Nanobody design against Bacteroidota TfoX

The chosen site on the competence protein TfoX from Bacteroidota posed a mixed chemical problem. Its largely helical surface set greasy side chains right beside glutamates, arginines and lysine, so a binder had to cover nonpolar surface while accommodating charges of both signs. The starting binder was a 124-residue nanobody (VHH).

Target sequence, possibly a single domain of the protein: MEELSKLPNIGKTLAEKLVLIGIENASQLRNTGTENVFIRLKTVDKDACINMLCAIEGAILGIRWHDLEKVRKEELKAFFRMTNIS

Starting nanobody: QVQLVESGGGLVQAGDSLTLSCAASGRLDSVAYYGWFRQHPGKEREFVASILVRTGRTYYADSVKGRFTISRDDVKNMVYLQMNSLKPEDTAVYYCAALVRETDGGEVYFDDYWGQGTQVTVSS

Modelled complex:
């Protein structure tokens, strides 16, 4: 099984949380998709942050998250805000 | 400035379907997302569904996936939540929300706008 921590942006802490929600490898991560992974992640980590959301997207794309396209970063910020409204 | 008005709530029985509507008005050209949230008695509001205006992509909380569908009519500026196979645990006040993209000095941020909510009660 491919180690999640070998992907860019994903350290040990985030990898452990992903395993908790049933995401064990890069293929599962990619197939689930960034926003859907984050929705699941919030069920086990109420403090999941925008940096985790961007880290997941960058990991799927194989790039550092600061290299995400501007439009996509804005969409993820909006998504984060949308899911953290309370 | 965005105004949102929900309608379509009511009392239904478990297994029933119900459609919620949200009429949006005001300055809608910069809305990034529309969404539905719900608030159970004594609990915080929780995410139900959202739709990304630019692409039409939709996202759902796991608890409603497969039963609820968010959609939009961009001609009428309506947002819908089709709720099928309703369960007593879906009982809540449902809120429509819009997330509007703003720019200040080159920095992008988002303002959220909310309706007043509509009650959905599902009896067993």
């Amino acid at each position: 099984m491919e180690e999640l921590s070998k992907l860019p942006n994903i350290g040990k802490t985030l990898a452990e949380k992903l395993v908790l929600i049933g995401i064990e490898n890069a293929s599962q991560l990619r197939n689930t998709g960034t926003e859907n992974v984050f929705i699941r992640l919030k069920t086990v980590d109420k403090d999941a942050c925008i940096n985790m959301l961007c880290a997941i997207e960058g990991a799927i794309l194989g790039i550092r998250w600061h290299d995400l396209e501007k439009v996509r970063k804005e969409e993820l910020k909006a998504f984060f805000r949308m899911t953290n409204i309370s | 400035q965005v105004q949102l008005v929900e309608s379509g709530g009511g009392l239904v029985q478990a297994g029933d379907s119900l459609t919620l509507s949200c009429a949006a008005s005001g300055r809608l050209d910069s809305v990034a997302y529309y969404g539905w949230f719900r608030q159970h008695p004594g609990k915080e509001r929780e995410f139900v569904a959202s739709i990304l205006v630019r692409t039409g992509r939709t996202y759902y909380a796991d608890s409603v996936k497969g039963r609820f569908t968010i959609s939009r009519d961009d001609v009428k500026n309506m947002v819908y939540l089709q709720m099928n196979s309703l369960k007593p645990e879906d009982t809540a006040v449902y809120y429509c929300a819009a997330l509007v993209r703003e720019t200040d000095g080159g920095e992008v941020y988002f303002d959220d706008y909310w309706g007043q909510g509509t009650q959905v009660t599902v009896s067993s």

Residues are numbered sequentially along each chain, not by an antibody scheme. All structures and binding effects here were computed rather than measured, and they may be mistaken.

At the outset, the nanobody's three CDR loops and part of its framework covered target I39, A78, F79, M82 and I85, with salt bridges to target E74, E75 and R81. Each trial made one swap in the current lead, initially the starting nanobody, and was compared with that lead.

Trial 1. F110→L in CDR3 was predicted to diminish binding. Leucine kept phenylalanine's contacts with target K77 and A78 and its backbone hydrogen bond to R81. Among other small rearrangements, however, binder L99 left target R81 and binder R101 lost its salt bridge to target E74. The broad aromatic ring may have supported the loop better than leucine could.

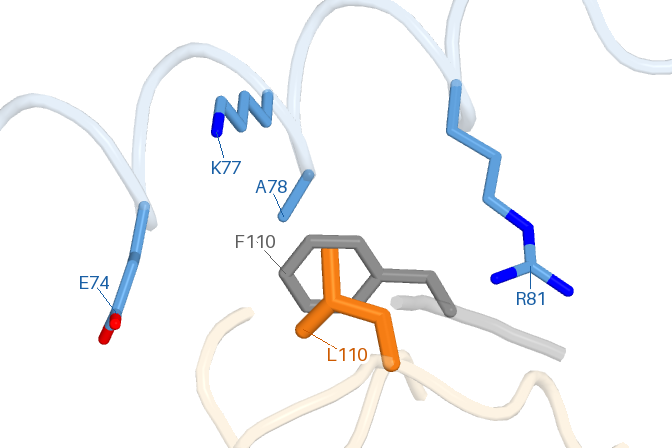
F110→L beside target E74, K77, A78 and R81, with the old side chain gray, the new one orange and target residues blue. Throughout, dashed lines are the polar contacts of just the one model drawn; the text follows the consensus of the predictions, so the two can differ.

Trial 2. With D112→W, also in CDR3, predicted binding was weaker. Aspartate had formed a salt bridge with target R81 and rested against I85, whereas the tryptophan variant could not be placed reliably on the target. The large indole may have been too bulky for this spot.

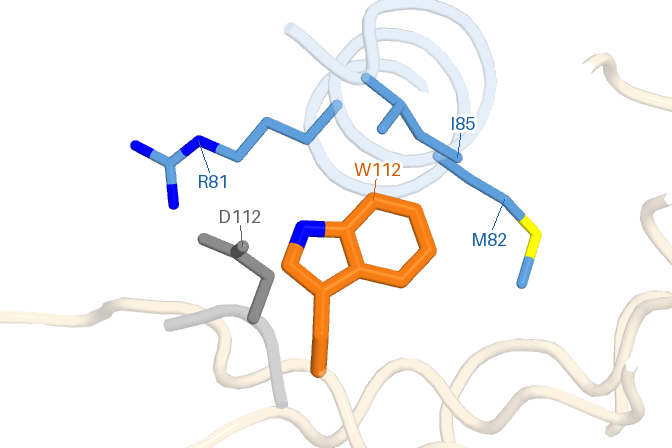
D112→W with target R81, M82 and I85.

Trial 3. Y59→R in CDR2 was predicted to be very harmful. Tyrosine had lain against target E35 and F79 and hydrogen-bonded to E35. Although arginine can pair with glutamate, no dependable binding arrangement emerged, suggesting that a flexible, charged chain was a poor substitute for the ring.

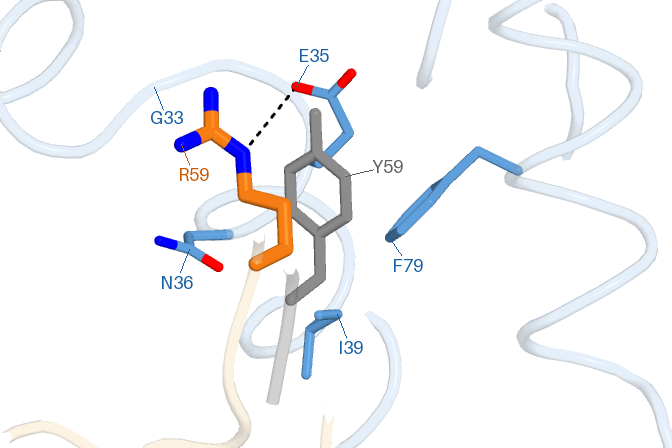
Y59→R near target E35, N36, I39 and F79.

Trial 4. S50→I in CDR2 was predicted to boost binding greatly. Serine had touched only target M82, while isoleucine reached F79 as well, and binder L52 eased away from target E75. Replacing a small polar group with a branched hydrocarbon probably filled space over the hydrophobic patch and shielded it from water. This design became the current lead.

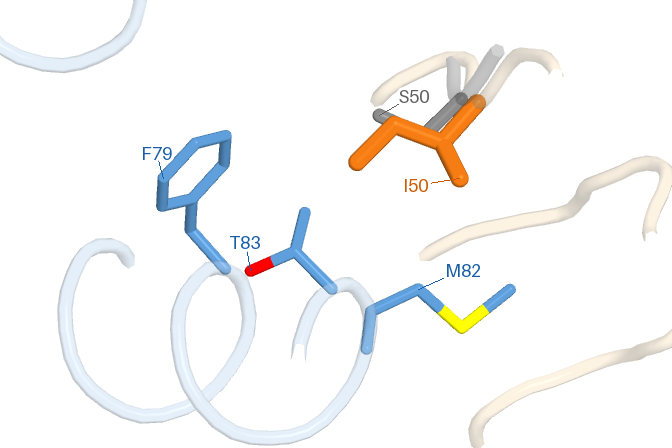
S50→I alongside target F79, M82 and T83.

Trial 5. Y33→K in CDR1 made predicted binding much weaker. Tyrosine had covered target A78, F79 and M82, and with lysine the model found no convincing complex. Lysine lacks a flat ring face, and burying its charge against these nonpolar residues would probably have been costly.

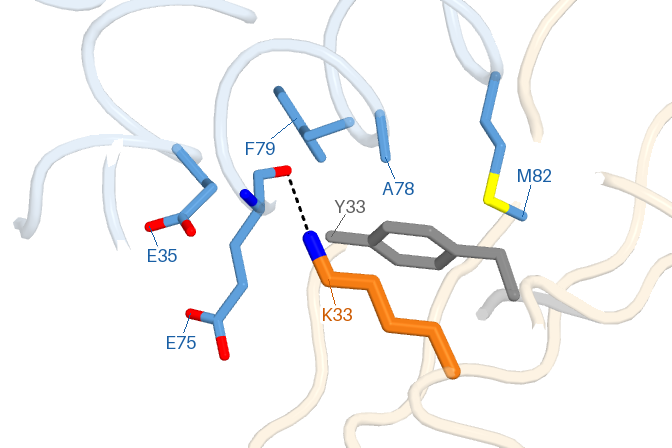
Y33→K with target E35, E75, A78, F79 and M82.

Trial 6. L52→I in CDR2 was predicted to be harmful. Leucine had only grazed target E75, and isoleucine made no lasting contact with the target. Binder Y59 picked up target N36 and I39 but lost its hydrogen bond to E35, and binder R45 met target S86. These scattered changes did not clearly explain the result.

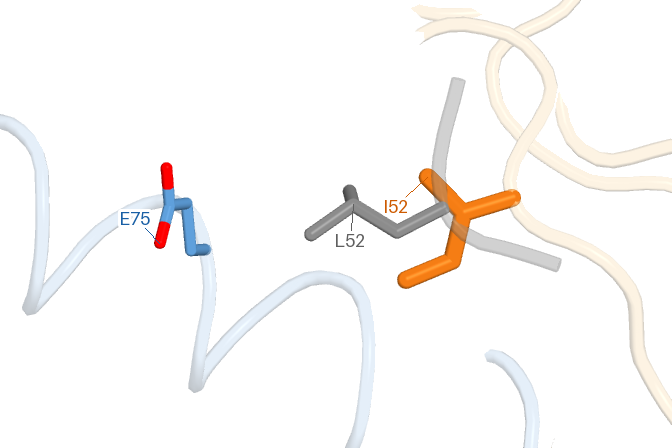
L52→I near target E75.

Trial 7. L52→E gave stronger predicted binding. The new glutamate sat close to target E75, a pairing of like charges that would normally be unfavorable. Meanwhile, binder R57 formed a salt bridge with E75, though it also approached target R72, and binder Y59 reached target I39. Binder F47 and V108 lost touch with target T83 and E74, respectively. The benefit may have been indirect, or a polar residue may simply have suited this charged edge. The swap joined I50 in the current lead.

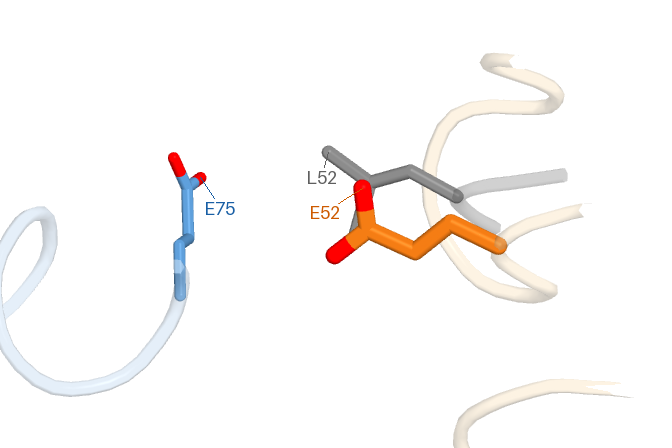
L52→E near target E75.

Trial 8. I50→S, which restored the original serine, was predicted to diminish binding. Position 50 kept target M82 but lost F79, and binder F47 shifted from target I39 to T83. This reversal supported the idea that isoleucine helped by spanning F79 and M82, and I50 stayed in the current lead.

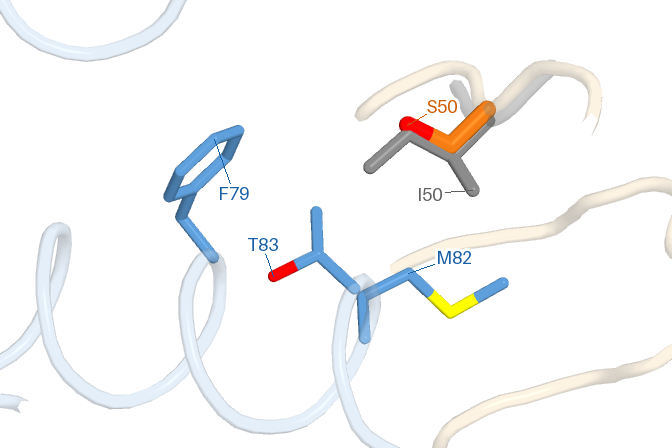
I50→S alongside target F79, M82 and T83.

Trial 9. After Y59→M, predicted binding was far weaker. Methionine touched target E35, I39 and F79 just as tyrosine had, but the hydrogen bond to E35 disappeared, as did the salt bridge from binder R57 to target E75. Reaching the same neighbors was apparently not enough, perhaps because a flexible chain could not match the fit of a rigid ring.

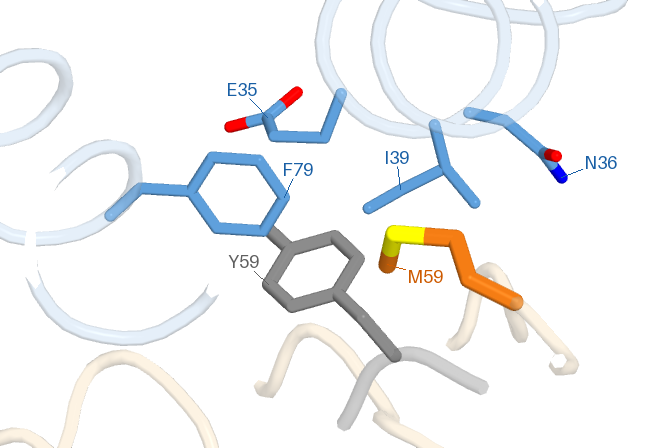
Y59→M among target E35, N36, I39 and F79.

Trial 10. L99→V in CDR3 was predicted to be harmful. The shorter valine held on to target R81 and M82 but no longer reached A78. Binder Y59 also lost its hydrogen bond to target E35 and binder W114 left target S86, although binder V108 regained target E74. Leucine's extra length probably helped it fill the space along the helix.

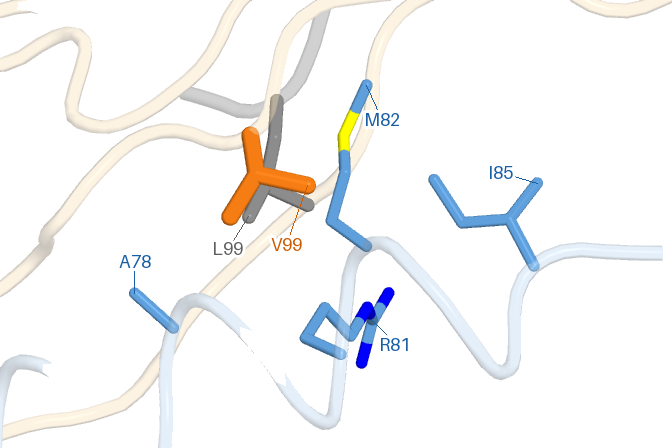
L99→V facing target A78, R81, M82 and I85.

Trial 11. D112→P was predicted to boost binding. In the current lead, aspartate no longer had its salt bridge to target R81 and touched only I85, a contact that proline kept. Binder V108 returned to target E74, while binder Y59 lost its hydrogen bond to target E35. A compact, uncharged ring may have suited I85 better, or proline may have stiffened CDR3 in a useful shape. P112 was carried forward with I50 and E52.

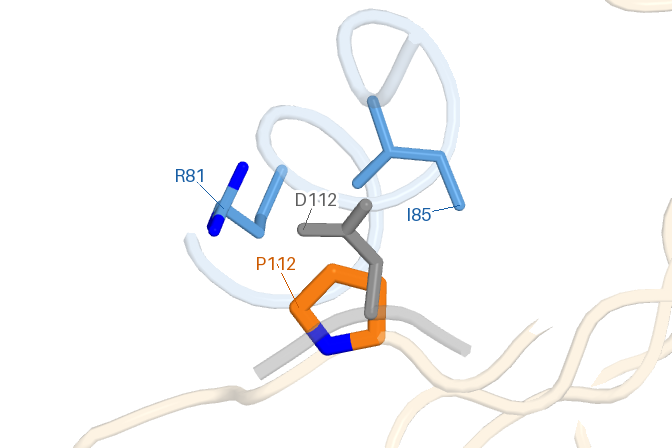
D112→P next to target R81 and I85.

Trial 12. Y33→R was predicted to diminish binding severely. Tyrosine's coverage of target A78, F79 and M82 gave way to a complex too uncertain to interpret. As with lysine, the likely problem was a long, positively charged side chain over nonpolar surface.

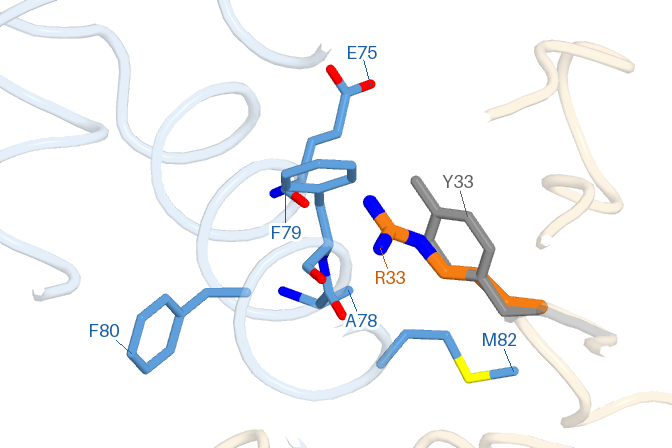
Y33→R, laid onto the earlier design's pose, with target E75, A78, F79 and M82.

Trial 13. Y33→H left predicted binding much weaker. Histidine retained target A78 and M82 but fell short of F79, and binder E52 came close to the similarly charged target E35. Aromatic character alone did not seem sufficient, since this smaller, more polar ring covered less of the patch.

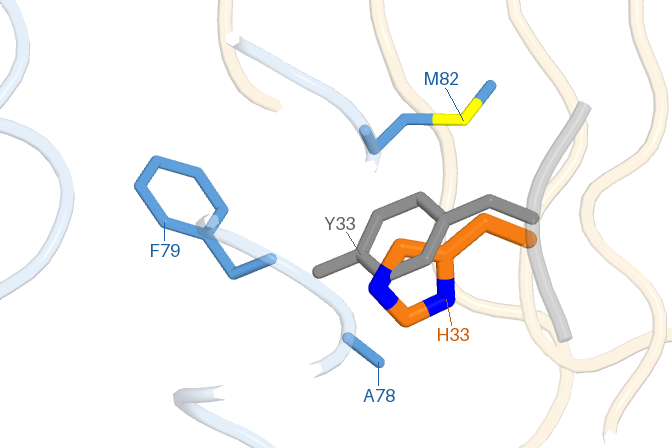
Y33→H against target A78, F79 and M82.

Trial 14. F110→Y was predicted to be harmless, leaving binding about the same. Tyrosine preserved the contacts with target A78 and R81, including the backbone hydrogen bond, and traded contact with K77 for a hydrogen bond to E74. Together with the leucine result, this suggested that the ring mattered and the hydroxyl was optional. The current lead kept F110.

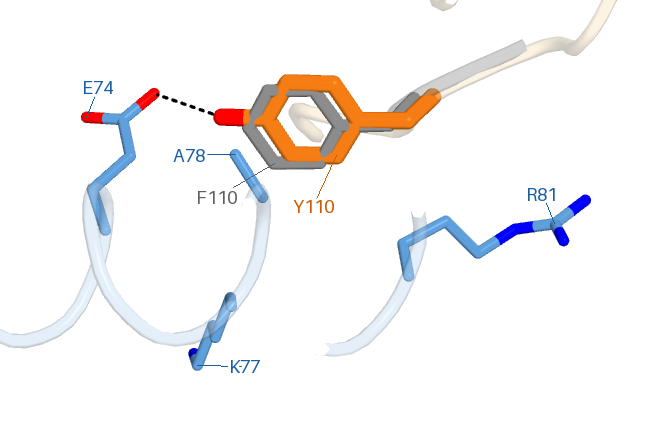
F110→Y beside target E74, K77, A78 and R81.

Trial 15. E52→R left predicted binding essentially unchanged. Where glutamate had faced the like charge of target E75, arginine formed salt bridges with E75 and E35. It also took the place of binder R57 near the positive target R72. Repulsion and the cost of shedding water may have offset the new pairs. With neither charge preferred, E52 was retained.

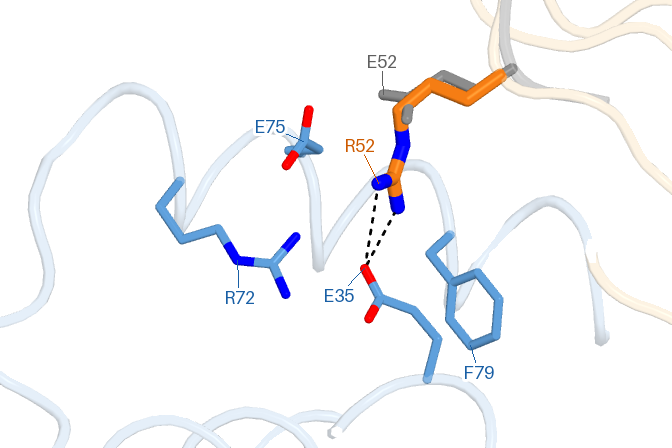
E52→R among target E35, R72, E75 and F79.

Trial 16. A97→Y at the base of CDR3 was predicted to be highly harmful. Alanine had just brushed target M82 and I85. Tyrosine pressed against M82, but binder F110, P112 and W114 lost their side-chain contacts with target R81, I85 and S86, respectively. New contacts from binder F47 to target T83 and binder D62 to target T43 did not compensate. The ring probably wedged this end of the interface apart.

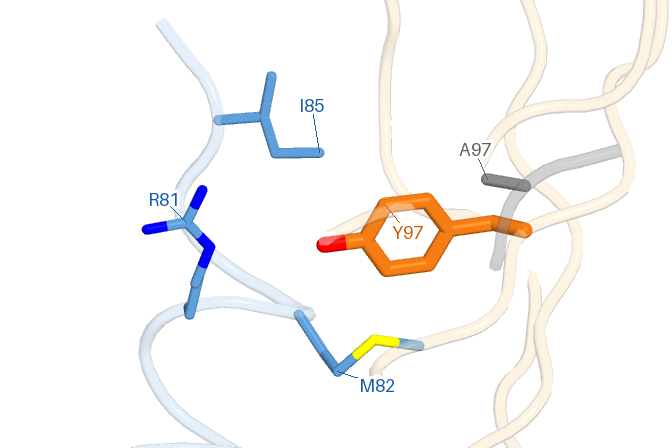
A97→Y facing target R81, M82 and I85.

Trial 17. With Y59→I, predicted binding was far weaker. Isoleucine kept target E35 and I39 and added N36, but lost F79, and the nanobody shifted on the target. Binder Y33 left target A78 and M82 to hydrogen-bond with E35, and binder I50 also lost M82. The current lead already lacked the Y59 hydrogen bond, so the missing ring was the likelier cause.

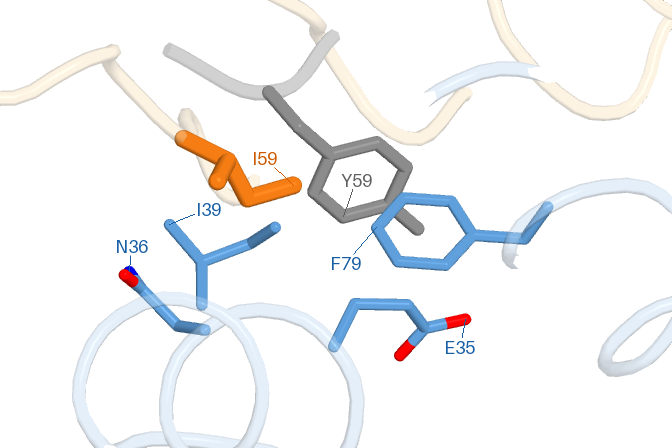
Y59→I among target E35, N36, I39 and F79.

The best design overall was the one from trial 11, carrying S50→I + L52→E + D112→P. Its predicted binding was far stronger than that of the starting nanobody, and its interface was modelled with confidence.

Final nanobody: QVQLVESGGGLVQAGDSLTLSCAASGRLDSVAYYGWFRQHPGKEREFVAIIEVRTGRTYYADSVKGRFTISRDDVKNMVYLQMNSLKPEDTAVYYCAALVRETDGGEVYFDPYWGQGTQVTVSS

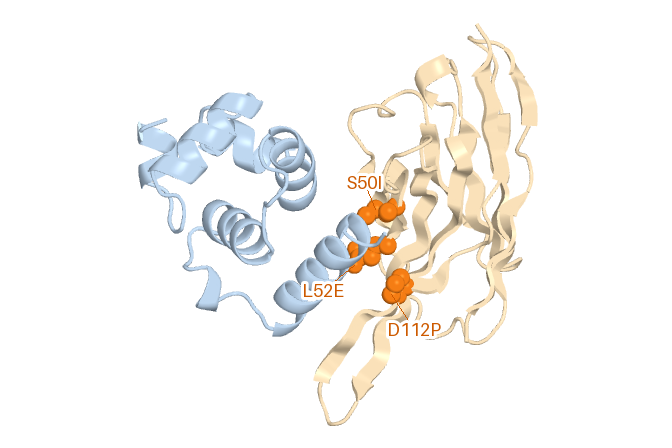
The whole final complex, with the target pale blue, the binder pale orange and the side chains that differ from the start as orange spheres.

Taken together, the predictions favored close, nonpolar coverage of target A78, F79 and M82, extending to I39 and I85. On the binder, that meant tyrosines at 33 and 59 and isoleucine at 50, all reaching target F79. It also meant leucine rather than valine at 99, phenylalanine or tyrosine at 110, a small residue at 97 and a compact proline at 112. Framework residues F37, F47 and W114 completed the covering, though they were never varied.

At the charged rim, binder R54 and R101, also untested, paired with target E75 and E74. Position 52 did best with a charged side chain of either sign, and added salt bridges there brought no predicted gain. The predictions argued against charged or smaller replacements for either central tyrosine, against losing the ring at 110, and against bulky aromatics at 97 or 112.